Nanobody swaps against a bacterial 1,4-dihydroxy-2-naphthoyl-CoA hydrolase

Target, bacterial 1,4-dihydroxy-2-naphthoyl-CoA hydrolase: MLSTTRRVEFRDTDAAGIMHFSAFFPMMESAEHELLRSWGMSVMPRERGPNDVTWPRVAATCDYLAAARFEDILAINVSVLKVGNSSVQYGFDFSRDETPIAKGTLTAVCCRLDTSGLTKVPIPDSVRQLMQG

Starting nanobody (numbered sequentially along the chain): QVQLVESGGGLVRTGGSLRLSCAASGSSSKNRPTKWYRQAPGLQREWIATILPNGRTVYASSVEGRFTGSRENEETVYLYLNNLEPEDTAVYYCEVVLADTGDSYWGQGTQVTVSS

Here is the predicted structure of the unmutated complex.
Amino acid sequence: MLSTTRRVEFRDTDAAGIMHFSAFFPMMESAEHELLRSWGMSVMPRERGPNDVTWPRVAATCDYLAAARFEDILAINVSVLKVGNSSVQYGFDFSRDETPIAKGTLTAVCCRLDTSGLTKVPIPDSVRQLMQG
Amino acid sequence: QVQLVESGGGLVRTGGSLRLSCAASGSSSKNRPTKWYRQAPGLQREWIATILPNGRTVYASSVEGRFTGSRENEETVYLYLNNLEPEDTAVYYCEVVLADTGDSYWGQGTQVTVSS
Repeated sequence: MLSTTRRVEFRDTDAAGIMHFSAFFPMMESAEHELLRSWGMSVMPRERGPNDVTWPRVAATCDYLAAARFEDILAINVSVLKVGNSSVQYGFDFSRDETPIAKGTLTAVCCRLDTSGLTKVPIPDSVRQLMQG
Repeated sequence: QVQLVESGGGLVRTGGSLRLSCAASGSSSKNRPTKWYRQAPGLQREWIATILPNGRTVYASSVEGRFTGSRENEETVYLYLNNLEPEDTAVYYCEVVLADTGDSYWGQGTQVTVSS
């Protein structure tokens, strides 16, 4: 689990100054990347090795509980909800001053990328252990 | 940017114990997630443990319960090898990955030899 924060910026809001529903998704991805980095994982290695994996998205959800407004500081708690053989679902809890704002998920699939494209592979044991514990 | 030095290997009898250390130095070396691997002759390198900055440690099933990882400080981690068997004979390596580039830094390895 990881906790981080994001400020609602002007680019994240609609004309009424309310955070746009779609702005939650980039914040979720950034928070997920922080979690991966905290495990010593690169999101995109400069030189990809034969055992390196990538995590294409296959699903994303967000349930909106309360409005967030320009300049709000959102706390984001990131957790792993489910771990399959090749898939993982991350959960995201957004809050402002302990008030729930939104609850989202991202589902990614573990793949190897080579010249012929993406191949689904099992989650490596080292990563699986980090996701489960 | 990051230099890693493993130490603490040696010759030990079956059932014996060793403490390996991984010392990191250089720019960007402090308080990084650190992984331990081993490689027996003719085999692929095998992941065995990961030690996170907060001290959380995860293990491969092959060593869980016998090996214990710990963080001494921001630069140094230990791997305690207990109840060693001949099958644990290998060169043990530590690795740090810089998350922004994916660059891996490895030490030179330390030999562990378990005799019967």

All structures and binding outcomes here were computed predictions, and none was measured in the lab.

Mutant 1. L52S and N54F changed CDR2 of the starting nanobody, the first baseline. Leu52 had rested against the target's Trp39 and Leu130, while Asn54 had no consistent partner. The mutant ranked far worse. It could not be placed reliably on the target, so contacts did not explain the drop, and neither swap could be blamed alone.

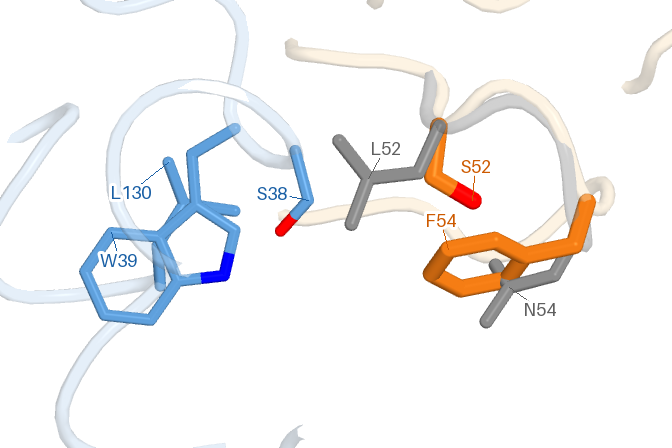
L52S and N54F overlaid on the baseline pose near target Ser38, Trp39 and Leu130, with old side chains gray, new ones orange and target residues blue. Here and below, any dashes link polar atoms that lie close in one sampled model; the text goes by what most predictions agree on, which may be fewer bonds.

Mutant 2. L52I and Y59P in CDR2 came with L98F and G102S in CDR3. Leu52 had contacted target Trp39 and Leu130, Tyr59 had grazed target Gln129, Leu98 had no regular contact, and the Gly102 backbone had hydrogen-bonded to target Ser42. This combination ranked far worse than the baseline. Ile52 kept Trp39 but lost Leu130, as did the binder's Arg56. Binder Ser102 and Ser61 gained hydrogen bonds to the target's Arg46 backbone and Asp125, respectively, but binder Ala99 and Thr101 lost their backbone bonds. The gains apparently did not offset the losses across both loops.

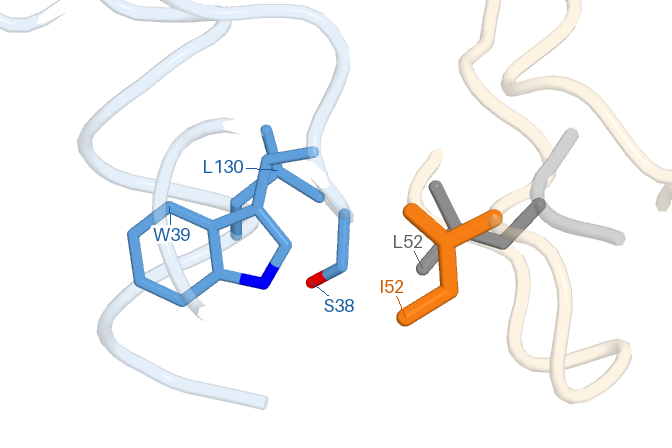
L52I beside target Ser38, Trp39 and Leu130.

Mutant 3. The swaps were P33F and K35G in CDR1, and V97Y and A99T in CDR3. Pro33 had lain against target Trp39 and Gly40, which binder Lys35 and Val97, respectively, only brushed. Ala99 had contacted target Arg37 and bonded through its backbone to target Ser42. The result ranked far worse, with no dependable binding geometry. Aromatic rings may have been too bulky for the end of the target helix, though the swaps were not tested separately.

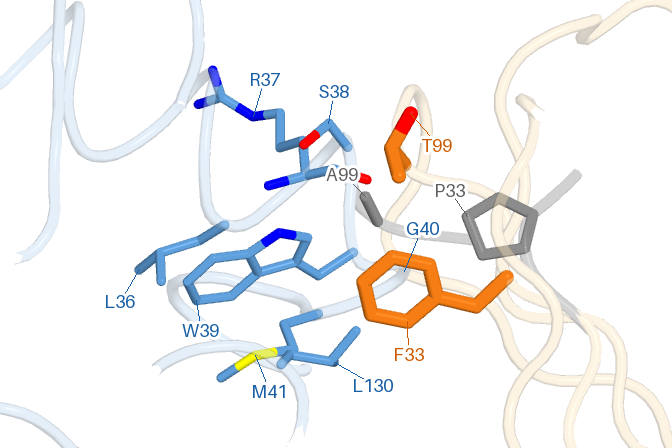
P33F and A99T overlaid on the baseline pose, with target Leu36 through Met41 and Leu130.

Mutant 4. P53A in CDR2 was paired with L98I in CDR3. Pro53 had made marginal contact with target Ser38, and Leu98 had no consistent partner. The pair ranked better and became the baseline. Neither Ala53 nor Ile98 held a steady contact, so the interface offered no direct explanation. Replacing proline frees the backbone and restores an amide hydrogen, while isoleucine favors extended backbones, so either swap might have acted through loop shape.

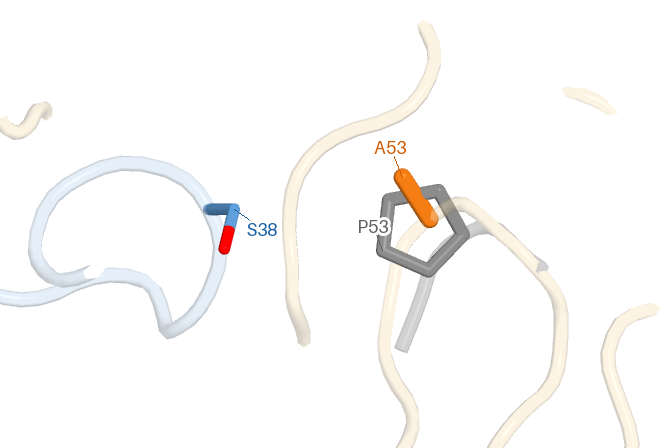
P53A beside target Ser38.

Mutant 5. P33A in CDR1 and L52S in CDR2 joined V97I and D100R in CDR3. Pro33 had contacted target Trp39 and Gly40, and Leu52 target Trp39 and Leu130. Val97 had only skimmed target Gly40, as Asp100 had target Arg37, Ser42 and Met44. The mutant ranked better, and all four swaps were carried into the baseline. The nanobody shifted, setting Ala33, Ser52 and Ile97 against target Ser38, Trp39 and Gly40, respectively. Arg100 lay against target Glu34 and hydrogen-bonded to the target's Thr4 and Thr5 backbone, despite the nearby positive charge of target Arg6. Binder Asn31 now reached target Leu2 and Ser3, and binder Lys35 bonded to the Gly40 backbone, while framework Trp47 left target Asp125, Ser126 and Gln129. Smaller side chains at 33 and 52 may have let the loops settle around the helix while the long arginine reached the strand. L52S had also been in mutant 1, so its value probably depended on the accompanying swaps.

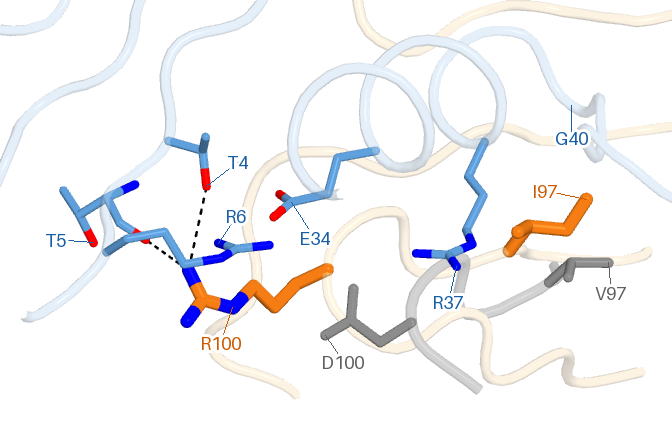
D100R and V97I, with the earlier binder overlaid on the mutant's pose, near target Thr4, Thr5, Arg6, Glu34, Arg37 and Gly40.

Mutant 6. K35N, S52D, I97L and I98L spanned all three CDRs. Lys35 had bonded to the backbone of target Gly40 and, like Ile97, rested against that residue. Ser52 had contacted target Trp39, and Ile98 had grazed target Arg37. Together the swaps ranked worse. Asn35 kept the hydrogen bond, Asp52 added target Leu130, Leu97 added Arg37, and binder Glu95 formed a salt bridge with target Arg46. However, binder Asn31 and Ala33 lost their hold on target Leu2, Ser3 and Ser38. That loosening of CDR1, or the cost of a carboxylate beside hydrophobic residues, may have outweighed the additions.

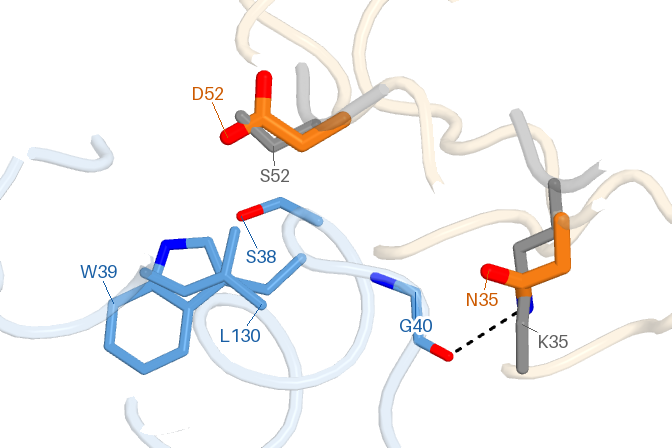
S52D and K35N with target Ser38, Trp39, Gly40 and Leu130.

Mutant 7. N31Q in CDR1 came with T57D in CDR2. Asn31 had leaned on target Leu2 and hydrogen-bonded to the backbone of target Ser3, while Thr57 had brushed target Gln129. This mutant ranked worse than the baseline. Gln31 kept Leu2 but lost the hydrogen bond, and Asp57 stayed peripheral. The longer amide may have fitted the strand less well, although the new negative charge could also have contributed.

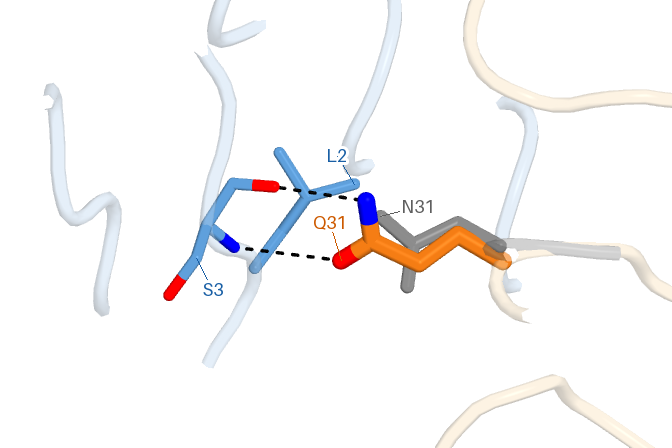
N31Q beside target Leu2 and Ser3.

Mutant 8. A33L and R56K were combined with the CDR3 swaps I97P and G102E. In CDR2, Arg56 had bonded to the backbone of target Leu130 and lain along that residue and target Gly133. Ala33 had contacted target Ser38, Ile97 target Gly40, and Gly102, faintly, target Arg37. The design ranked far worse and had no trustworthy placement. Crowding at 33 and a backbone constrained by proline at 97 were among the possible causes.

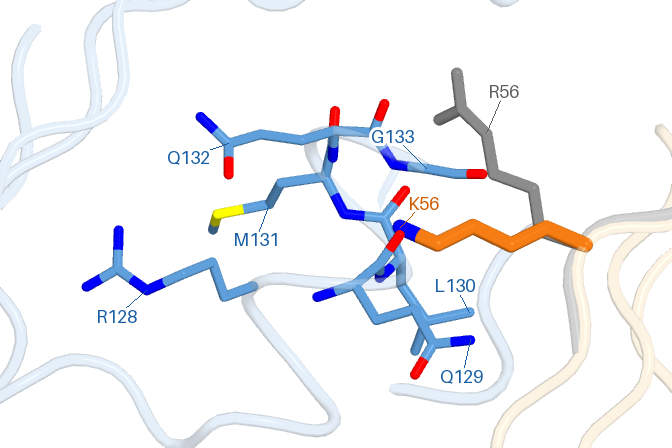
R56K overlaid on the baseline pose, with target Arg128 through Gly133.

Mutant 9. The swaps were N31R in CDR1 and A53Q in CDR2. Asn31 had engaged target Leu2 and the Ser3 backbone, and Ala53 had sat against target Ser38, sharing a backbone-to-backbone hydrogen bond with it. Against the baseline, the pair ranked worse. Both new residues kept those interactions, and binder Arg100 gained a backbone bond to target Arg37, so the contacts did not account for the result.

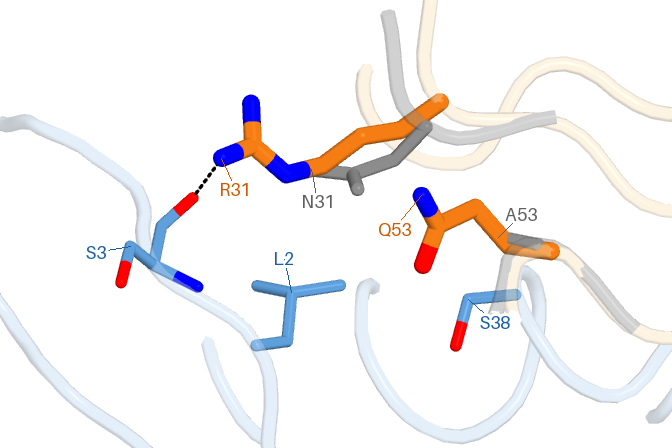
N31R and A53Q with target Leu2, Ser3 and Ser38.

Mutant 10. N31H and S52W accompanied T101K and G102D in CDR3. Asn31 had met target Leu2 and Ser3, Ser52 had contacted target Trp39, and both CDR3 residues had skimmed target Arg37. The mutant ranked far worse, and its position on the target was uncertain. Tryptophan may have needed more room than serine had occupied beside Trp39, but its effect was not isolated.

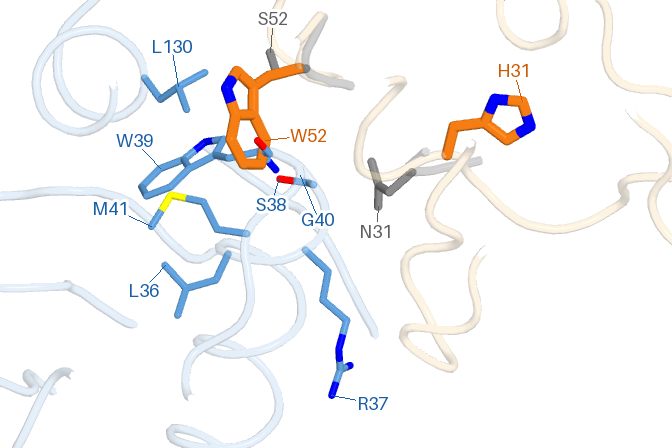
S52W and N31H overlaid on the baseline pose, with target Leu36 through Met41 and Leu130.

Mutant 11. A33L in CDR1 was paired with S52T in CDR2. Ala33 and Ser52 had rested on the neighboring target residues Ser38 and Trp39, respectively. These two swaps ranked far worse, yielding no reliable complex. Both added branched bulk facing the helix, which suggested little spare room at one or both positions.

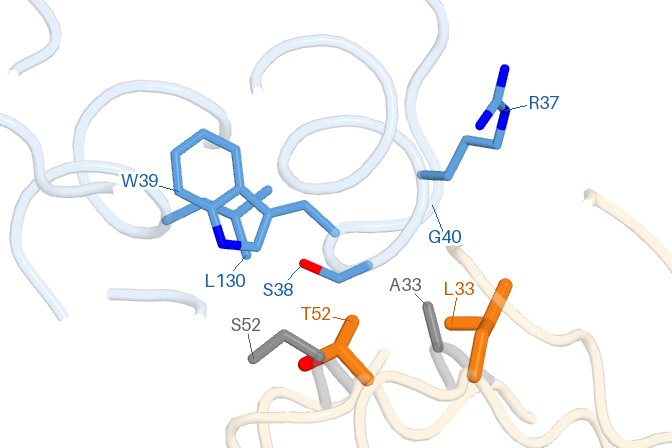
A33L and S52T with target Arg37 through Gly40 and Leu130.

Mutant 12. N31L, A33W, S52I and A99E altered all three CDRs. Asn31 had engaged target Leu2 and Ser3, Ala33 target Ser38, and Ser52 target Trp39. Ala99 had nestled among target Glu34, Arg37 and Ser38, with its backbone bonded to Arg37. The set ranked far worse than the baseline. No convincing arrangement emerged, but plausible costs included tryptophan crowding the helix, Glu99 repelling Glu34, and Leu31 lacking a side chain able to hydrogen-bond.

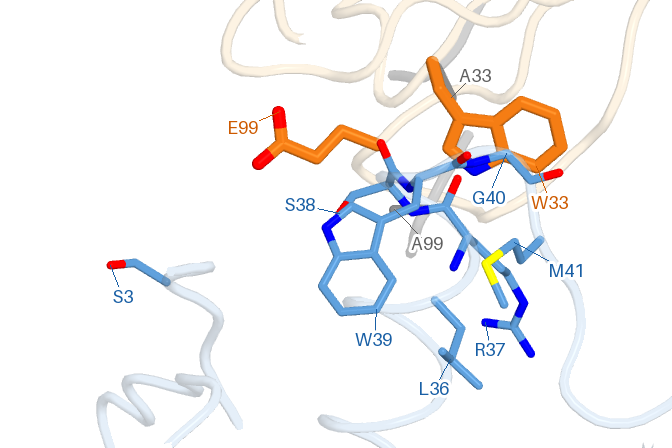
A33W and A99E overlaid on the baseline pose, with target Ser3 and Leu36 through Met41.

Mutant 13. N31Q and R56K came with I98P and R100E in CDR3. Asn31 and Arg56 had bonded to the target backbone at Ser3 and Leu130, respectively, and Ile98 had grazed target Arg37. Arg100 had bonded to target Thr4 and Thr5 while lying against target Glu34. This mutant ranked far worse. Gln31 still touched target Leu2, and Lys56 target Leu130 and Gly133, but neither kept its hydrogen bond. Glu100 made only a backbone bond to Arg37, Pro98 had no regular contact, and binder Lys35 no longer pressed against target Gly40. Losing hydrogen bonds on both sides of the site probably mattered, and an acid near Glu34 may have added repulsion.

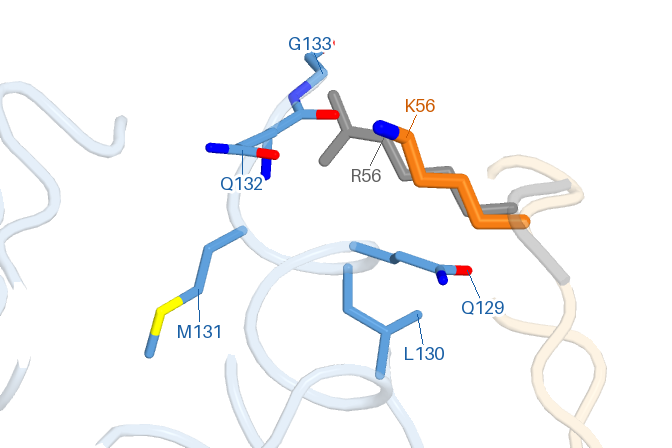
R56K with target Gln129 through Gly133.

Mutant 14. R56Y in CDR2 was combined with A99W in CDR3. Arg56 had held the target's C-terminal end at Leu130 and Gly133, and Ala99 had sat against target Glu34, Arg37 and Ser38. The combination ranked far worse and could not be positioned with confidence. Tryptophan probably exceeded the space beside the helix, and tyrosine may not have reproduced arginine's bond to the target backbone.

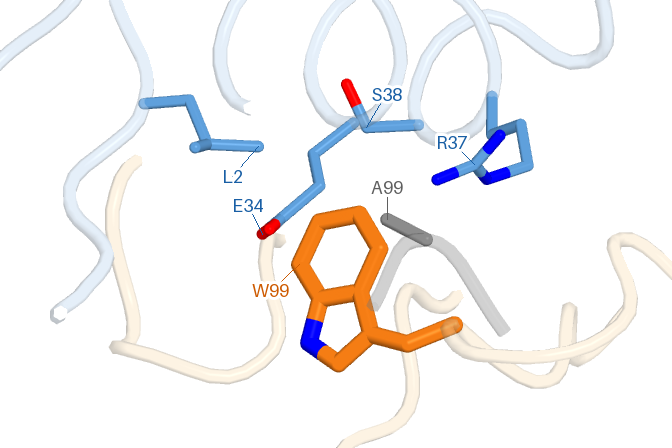
A99W with target Leu2, Glu34, Arg37 and Ser38.

Mutant 15. The swaps were T50W in CDR2 and A99Y in CDR3. Thr50 had lightly contacted target Trp39 and Gly40, while Ala99 had fitted against target Glu34, Arg37 and Ser38. The resulting nanobody ranked far worse, with its binding mode unresolved. This again suggested a size limit at 99, although the large ring at 50 could equally have interfered.

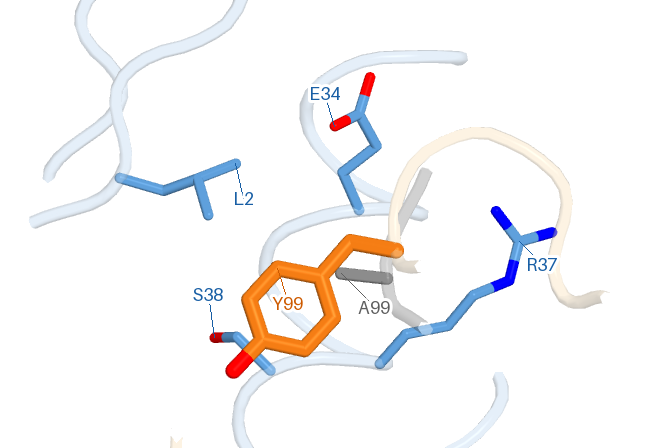
A99Y with target Leu2, Glu34, Arg37 and Ser38.

Mutant 16. N31D and K35Y in CDR1 joined R56Y in CDR2 and T101Y in CDR3. Asn31, Lys35 and Arg56 had hydrogen-bonded to the target backbone at Ser3, Gly40 and Leu130, respectively, and Thr101 had brushed target Arg37. The mutant ranked far worse than the baseline. Its contacts could not be read reliably, but replacing several hydrogen-bond donors with an acid and rigid rings likely disturbed the match to the target backbone.

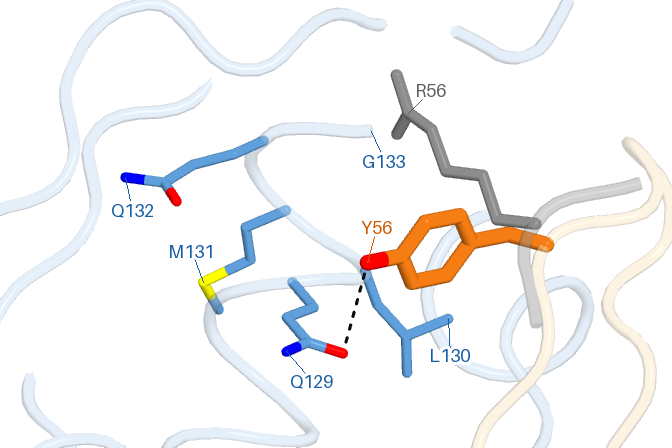
R56Y with target Gln129 through Gly133.

The best design overall was mutant 5, which carried P33A, L52S, P53A, V97I, L98I and D100R. It ranked far better than the starting nanobody, and its interface was predicted with confidence.

Final nanobody: QVQLVESGGGLVRTGGSLRLSCAASGSSSKNRATKWYRQAPGLQREWIATISANGRTVYASSVEGRFTGSRENEETVYLYLNNLEPEDTAVYYCEVIIARTGDSYWGQGTQVTVSS

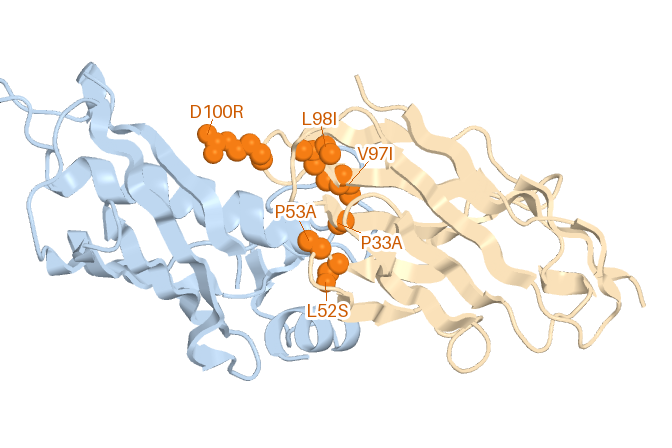
The whole final complex, with the target pale blue, the binder pale orange and side chains that differ from the start as orange spheres.

The predictions favored a binder that fitted closely around the target helix from Glu34 to Trp39 and the adjoining Gly40. Small binder residues lined this center: Ala33 and Ala53 at target Ser38, Ser52 at target Trp39, and Ala99 among target Glu34, Arg37 and Ser38. Medium hydrophobic residues flanked them, with Ile97 on target Gly40 and Val58 on target Ser126, Gln129 and Leu130. Around these, the predictions favored hydrogen-bond donors aimed mostly at the target backbone: Asn31 to Ser3, Lys35 to Gly40, Arg56 to Leu130, and Arg100 to Thr4 and Thr5.

The predictions disfavored mutants that put larger side chains at binder positions 33 or 99, enlarged Ser52 in the final pose, or replaced those donors, even with close relatives such as glutamine for asparagine or lysine for arginine. Every mutant contained several swaps, so these preferences were inferred from combinations, and none was established for a single residue.